Q: The target is a putative toxin-antitoxin system antitoxin component, TIGR02293 family, from Chitinophagaceae.

Target sequence: MSAATNTKISLFNQYEKELSNPIAMVMKAAEGLAVSVFDEIIRISALNKNQLAAFIDATPKTIDNYRMRQHKLGRIESEQLLQLMALYKKGQEIFGDSEALNQWLKQPASGLGGIIPFDLLYTQGGINLVIEELLRIEYGALA

Starting binder: SERDREFLELVRRDKAAARRSRRLRLAGDDEGARRAQREAKEILIELFERFDPDDVIREVRRP

Co-folded model of the target and the binder:
């Protein structure tokens, strides 16, 4: 009865509209994401809680406080998390699973001038560069 | 043009409100942060209602 136990919808399915539509992503970020989304991203990424909090320029204590008070995340943090979701969705499509994507993220990438993609995630605009490189890899695989 | 000036002023106000919301949240002022976030969202809705969505997305995402 695996279908009956799949009452949890994967994070990618839940946010499919936002991940495929820039207007929807911006507006969802403006509403703010529930803190539970932060926890789900930990499960699908190579990041631990400290790393994910740092990615959105926050501390784990700030995230815990939001959870305790049932506050939504702010617009800036929410958009960063949605972009990270888009990264993991695309990477899993290309590499087959999160472990394979994480291995690619940890190695110097020639398409990024030898930079380790994982390190770019912590820079302003770096996540966009990593996504663009994944798109180039995908295009080359389809050509 | 007058329309271009209106657009850029709304973008400026939207970004200022969003940045203020983040600053207030980090400082622990939850109510102030929520008010600023509501202000930013209202401006963003107006931007999408009145201007080219591609232009809006490009400008609000600029650092």
């Amino acid at each position: 009865m695996s279908a009956a136990t799949n009452t949890k919808i994967s994070l990618f399915n839940q946010y499919e509209k936002e991940l495929s539509n820039p207007i929807a992503m911006v507006m969802k970020a403006a509403e703010g994401l529930a803190v539970s989304v932060f926890d789900e991203i930990i499960r699908i990424s190579a990041l631990n809680k400290n790393q994910l909090a740092a990615f959105i320029d926050a501390t784990p204590k700030t995230i815990d406080n939001y959870r305790m008070r049932q506050h939504k995340l702010g617009r800036i943090e929410s958009e960063q998390l949605l972009q990270l979701m888009a990264l993991y969705k695309k990477g899993q499509e290309i590499f087959g699973d999160s472990e394979a994507l994480n291995q690619w993220l940890k190695q110097p990438a020639s398409g990024l001038g030898g930079i380790i993609p994982f390190d770019l995630l912590y820079t302003q605009g770096g996540i966009n560069l990593v996504i663009e490189e994944l798109l180039r890899i995908e295009y080359g695989a389809l050509a | 043009s007058e329309r271009d000036r209106e657009f850029l002023e709304l973008v400026r106000r939207d970004k200022a409100a969003a940045r203020r919301s983040r600053r207030l949240r980090l400082a622990g002022d939850d109510e102030g942060a929520r008010r600023a976030q509501r202000e930013a969202k209202e401006i963003l809705i107006e931007l999408f209602e009145r201007f080219d969505p591609d232009d809006v997305i490009r400008e609000v995402r600029r650092p």

Every structure and binding outcome discussed here is computed, not measured.

The first trial makes the substitution V60I in the binder's helix 3, where valine only grazes target V26 and R75. What happens?

A: Predicted affinity is higher. I60 packs against target V26, probably because its extra carbon closes a small gap. This design becomes the template, the best so far and the basis for further substitutions.

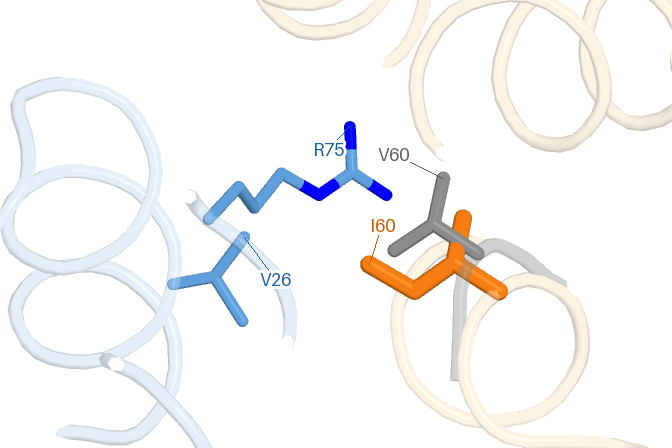
V60I is shown near target V26 and R75, with the old side chain gray, the new one orange and target residues blue. These views use one predicted model apiece and draw its polar contacts as dashes; the description keeps to bonds found in a majority of the models.

Q: Binder D14 forms a salt bridge with target R75, and binder Q37 hydrogen-bonds to the backbone of target A30. What about D14N with Q37K?

A: A large predicted loss follows, with no reliable placement of the binder. Removing the charge that pairs with R75 is a plausible cause, though neither substitution is isolated.

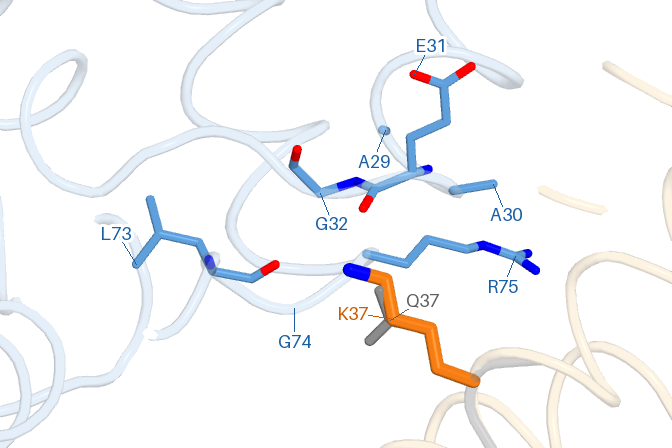
Q37K is overlaid on the template's pose near target A30 and E31.

Q: Binder R25 rests against target Y66, and binder L44 against target V26 and R75. How does R25N with L44A fare?

A: It scores far below the template, and its binding position is uncertain. Alanine may leave a hollow where leucine covered the target, although R25N could contribute.

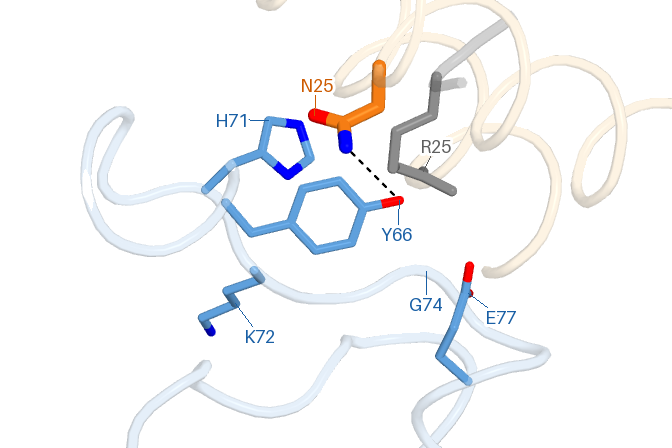
R25N is shown beside target Y66, H71 and E77.

Q: In helix 1, binder A18 packs against target I76, while binder L26 brushes target T62. What do A18V and L26F do?

A: Predicted binding is much stronger, and both enter the template. V18 contacts target R75 as well as I76, F26 finds no steady partner, and binder R22 loses its hydrogen bond to the backbone of target I56. Valine's broader packing may explain the gain, but the pair shares the credit.

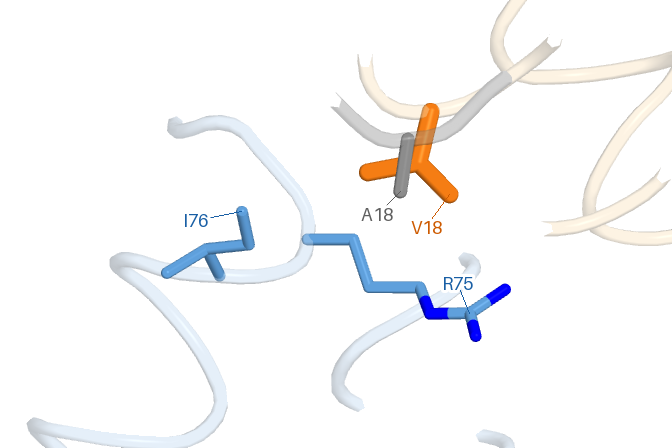
A18V is shown with target R75 and I76.

Q: Next come D30K and Q37F. Binder D30 pairs with target R69 and hydrogen-bonds to target H71; binder Q37 bonds to the target backbone at A30 and E31.

A: The pair is expected to reduce affinity sharply, and no convincing complex emerges. Lysine may repel R69, and phenylalanine's side chain cannot make those backbone bonds.

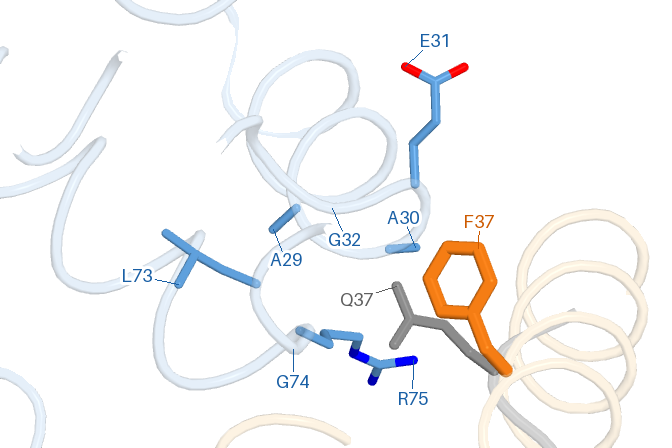
Q37F is overlaid on the template's pose beside target A30 and E31.

Q: What if Q37R changes that same backbone partner, while R25S replaces the arginine lying against target Y66?

A: Predicted affinity is about unchanged, so the template stays. S25 only skims target Y66 and H71, while R37 hydrogen-bonds to the target backbone at E31, K72 and L73. The new bonds may offset lost packing, or neither may matter much.

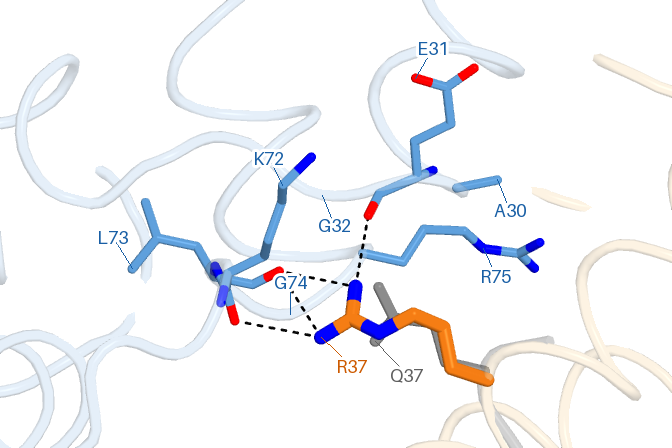
Q37R is shown among target E31, K72 and L73.

Q: Now F7H, D14Q, V18K and E42A come together. Binder F7 and E42 lack steady target contacts, D14 pairs with target R75, and V18 lies against target R75 and I76.

A: Predicted binding is far weaker, with no dependable pose. Removing an acid and adding a lysine beside positively charged R75 probably makes a poor electrostatic match.

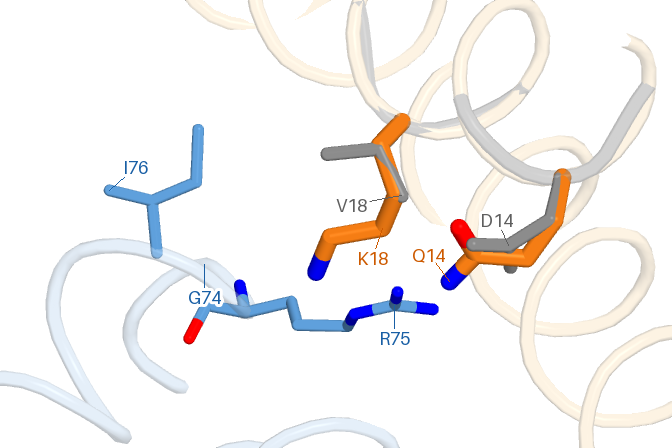
V18K and D14Q are overlaid on the template's pose near target R75 and I76.

Q: What about R35E, Q37D, A40G and K41I in the binder's helix 2? R35 has no steady partner, Q37 bonds to the target backbone, and A40 grazes target R75. K41 touches target M27 and A30 and forms a salt bridge with target E31.

A: This is a predicted gain, and all four join the template. I41 packs against target A30, the other three make no lasting contact, and binder I45 loses its packing on target M27. Isoleucine may suit the nonpolar A30, but the contacts do not readily explain the gain.

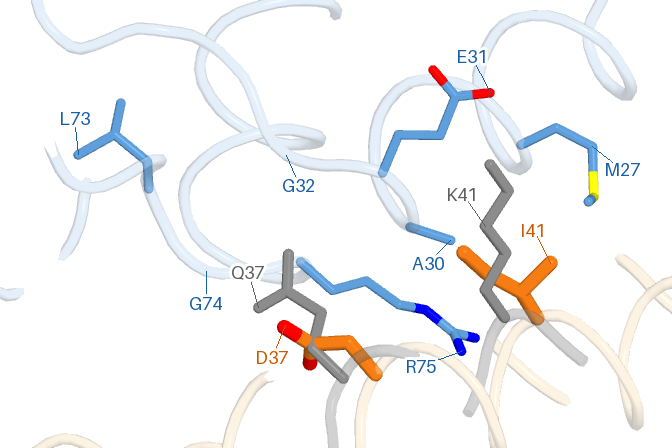
K41I and Q37D are shown near target M27, A30 and E31.

Q: Binder L44 now nestles against target V26, M27 and R75. How does L44F do alone?

A: It scores far below the template, and the binder cannot be placed with confidence. Phenylalanine is also hydrophobic, so its larger, rigid ring is the likely problem.

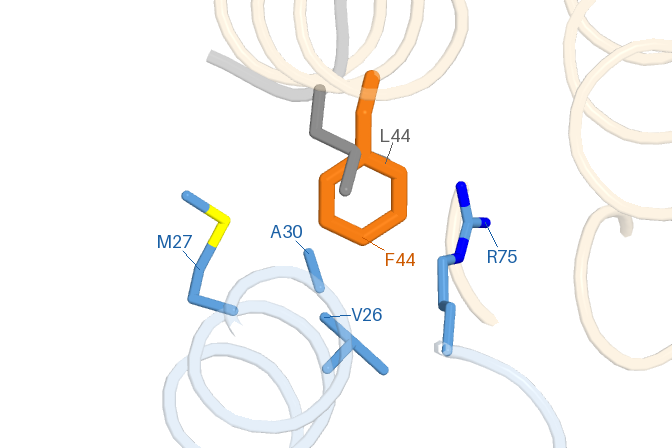
L44F is shown with target V26, M27 and R75.

Q: Its neighbour I45 has only slight contact with target M27. What does I45L do?

A: Predicted binding is essentially the same, and the template keeps isoleucine. L45 does pack against M27, suggesting that closer contact here adds little.

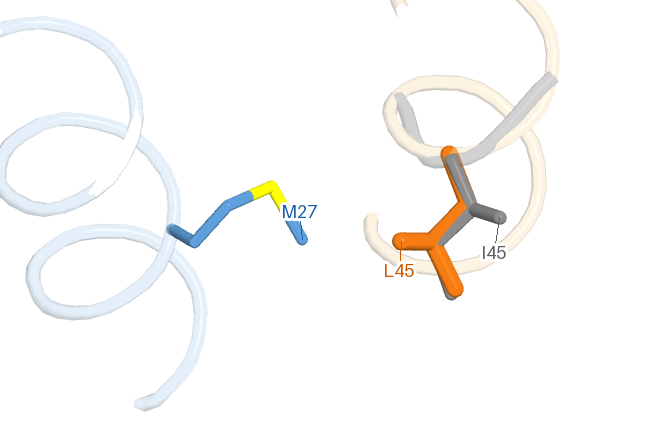
I45L is shown beside target M27.

Q: And D30N, at the aspartate that pairs with target R69 and bonds to target H71?

A: It scores about level with the template and is not carried forward. N30 keeps the hydrogen bond and packing with H71 but loses the salt bridge, which therefore seems dispensable.

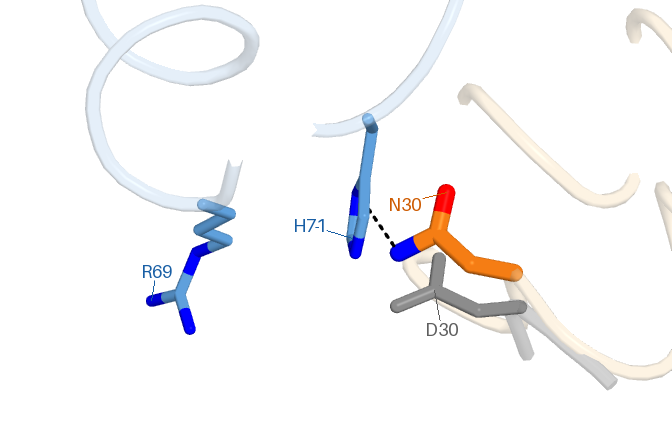
D30N is shown with target R69 and H71.

Q: Consider D14G, R25Q, G28M and F48Y. Binder D14 pairs with target R75, R25 skims target Y66 and K72 through G74, loop residue G28 brushes target R69, and F48 covers target I23, V26 and M27.

A: Predicted affinity is much lower, without a trustworthy pose. Losing the R75 salt bridge or bringing a hydroxyl onto a hydrophobic patch could each be responsible.

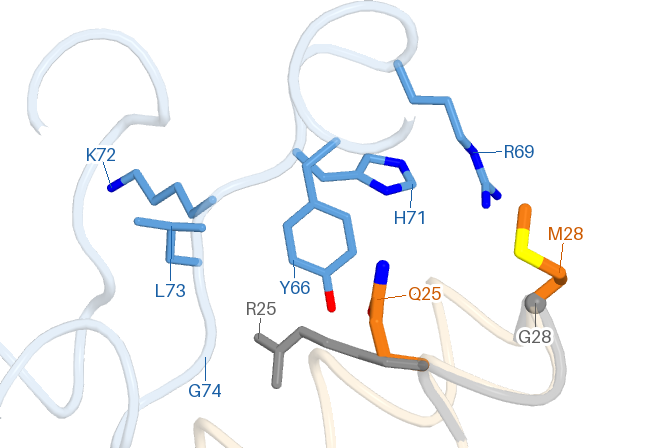
R25Q and G28M are overlaid on the template's pose near target Y66 and R69.

Q: What of R25H, I41L, L44Q and F48G? Binder R25 lightly touches the target around Y66, I41 meets target A30, and L44 and F48 share target V26 and M27.

A: The predicted loss is large, and no clear binding arrangement remains. Polar glutamine at 44 and glycine at 48 probably strip away central hydrophobic packing.

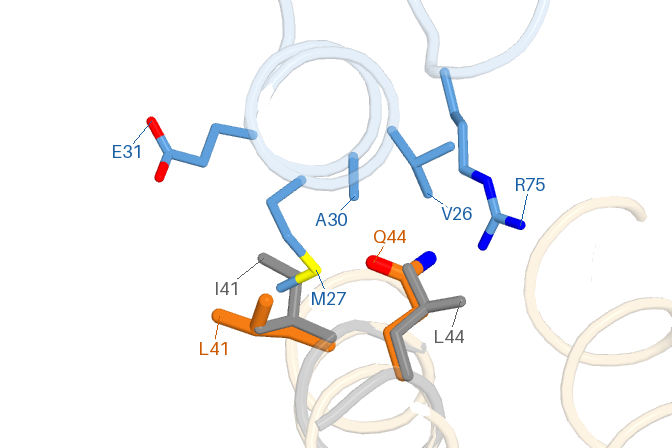
L44Q and I41L are overlaid on the template's pose by target V26, M27 and A30.

Q: Another trial combines D30E, I41P, L44F and P63I. Binder D30 contacts target R69 and H71, I41 meets target A30, L44 covers target V26, M27 and R75, and terminal P63 touches target Q124.

A: These are expected to reduce affinity greatly, and the pose is unresolved. L44F alone already gives a large predicted loss, and proline may also distort helix 2.

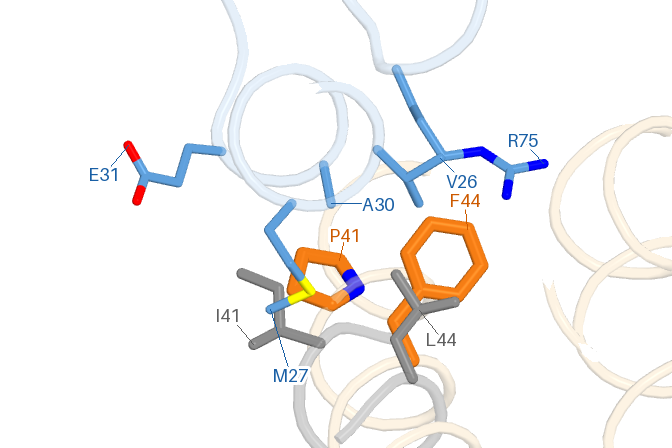
L44F and I41P are shown near target V26, M27 and A30.

Q: Binder V18 sits against target R75 and I76, and binder I41 against target A30. What happens with V18K and I41K?

A: Predicted binding is much weaker. K18 retains valine's partners but brings a positive charge close to R75. K41 touches target M27, and binder R22 gains contact with target I76. Repulsion at 18 is the likelier cause, since earlier templates accommodate K41.

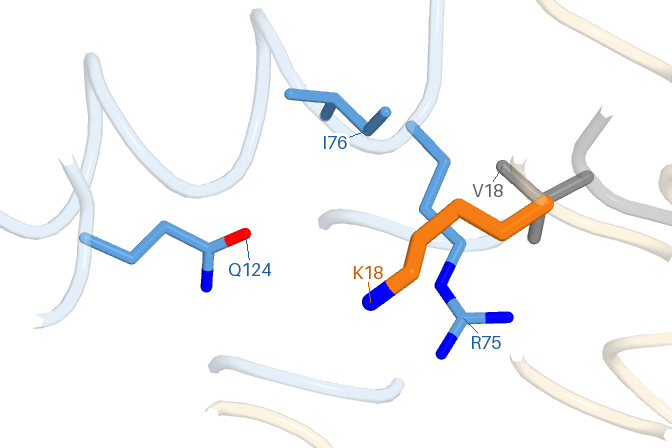
V18K is shown with target R75, I76 and Q124.

Q: Binder R25 still only skims target Y66 and K72 through G74, while binder R61 forms a salt bridge with target E79. How about R25Y with R61H?

A: They are expected to enhance affinity, and both enter the template. Y25 packs against target Y66, R69 and H71, hydrogen-bonds to Y66's backbone, and bonds to R69 through its own backbone. H61 packs against and hydrogen-bonds to E79. Target H71 gains packing from binder R34 but loses its hydrogen bond with binder D30. Tyrosine plausibly fills an underused surface, though histidine may contribute too.

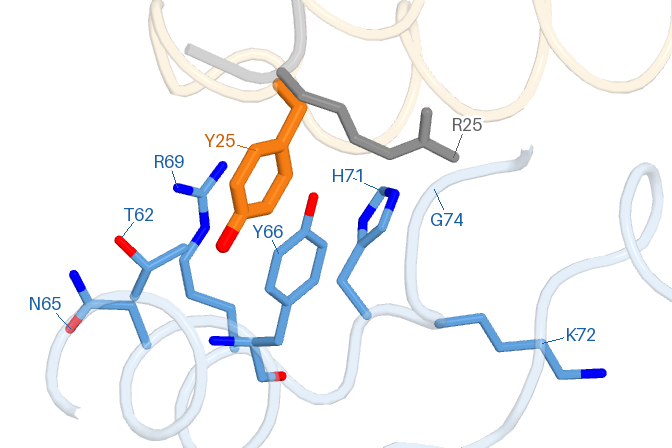
R25Y is shown among target Y66, R69 and H71.

Q: What do D30H and I60H do, given that binder D30 contacts target R69 and H71, and binder I60 rests on target V26?

A: The variant scores far below the template and has no reliable pose. A polar ring may suit V26 poorly, or histidine may crowd position 30.

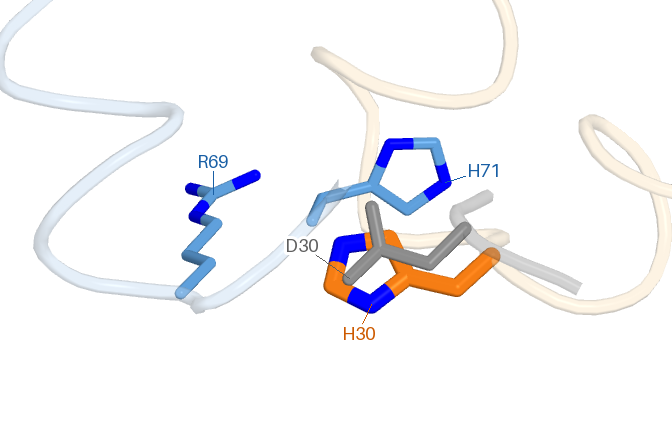
D30H is shown beside target R69 and H71.

Q: Take R22K, L44F, I45F and F48Q. Binder R22 pairs with target E77, I45 grazes target M27, and L44 and F48 cover the patch around target V26.

A: Predicted affinity is far lower, and the binder sits differently. K22 meets target R75, F44 meets target H71, F45 lies against target N65, Y66 and R69, and Q48 hydrogen-bonds to target R69. Disrupting the original hydrophobic fit probably drives the shift.

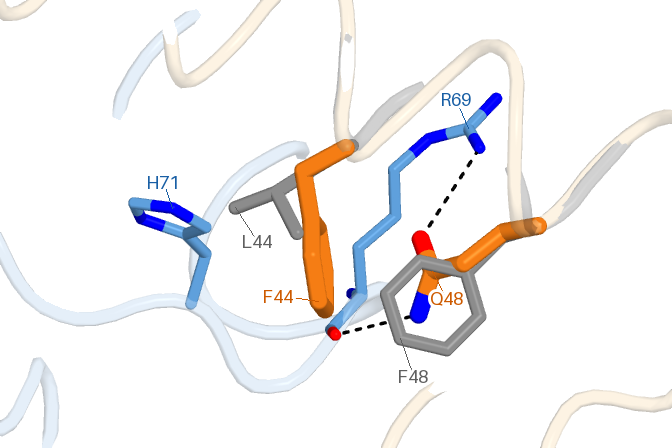
L44F and F48Q are shown near target R69 and H71, with the old binder overlaid on the variant's pose.

Q: And D30P with I60K, replacing the binder's aspartate beside target R69 and H71 and its isoleucine on target V26?

A: That brings a large predicted loss, with no credible complex to inspect. Lysine would put a charge against nonpolar V26 and near target R75, while proline removes a polar contact and constrains the backbone. Either could matter.

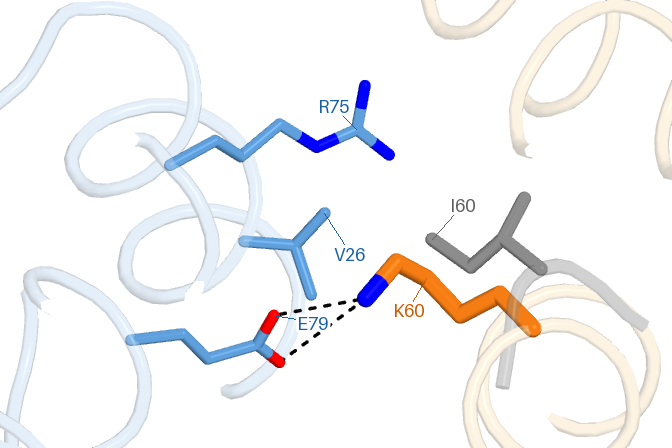
I60K is shown with target V26, R75 and E79.

Q: Which design is best overall?

A: It is the template carrying A18V, R25Y, L26F, R35E, Q37D, A40G, K41I, V60I and R61H. It scores far above the start, and its interface is confidently predicted.

Final binder: SERDREFLELVRRDKAAVRRSRRLYFAGDDEGAREADREGIEILIELFERFDPDDVIREIHRP

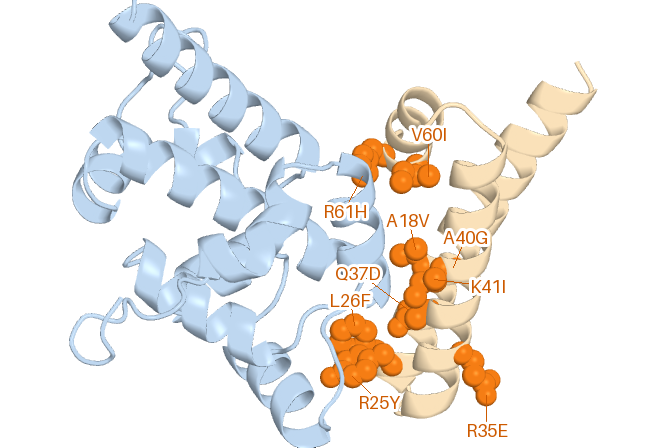
The final complex shows the target in pale blue and the binder in pale orange, with side chains that differ from the start as orange spheres.

Q: What does this target want from a binder?

A: The predictions favor well-fitted hydrophobic side chains over target I23, V26 and M27, supplied by binder L44, F48 and I60. Single substitutions support isoleucine over valine at 60 and leucine over phenylalanine at 44.

Most other preferences are inferred from combined substitutions. Around target R75 and I76, the predictions favor acidic D14 and compact, nonpolar V18 on the binder. They also favor binder Y25 against target Y66, R69 and H71, together with binder H61 at target E79. Binder position 30 accepts a small polar residue, aspartate or asparagine, while 37 and 45 allow some variation.

The predictions argue against positive charge at binder positions 18, 30 or 60, removing the acid at 14, resizing L44, or making 44 and 48 polar.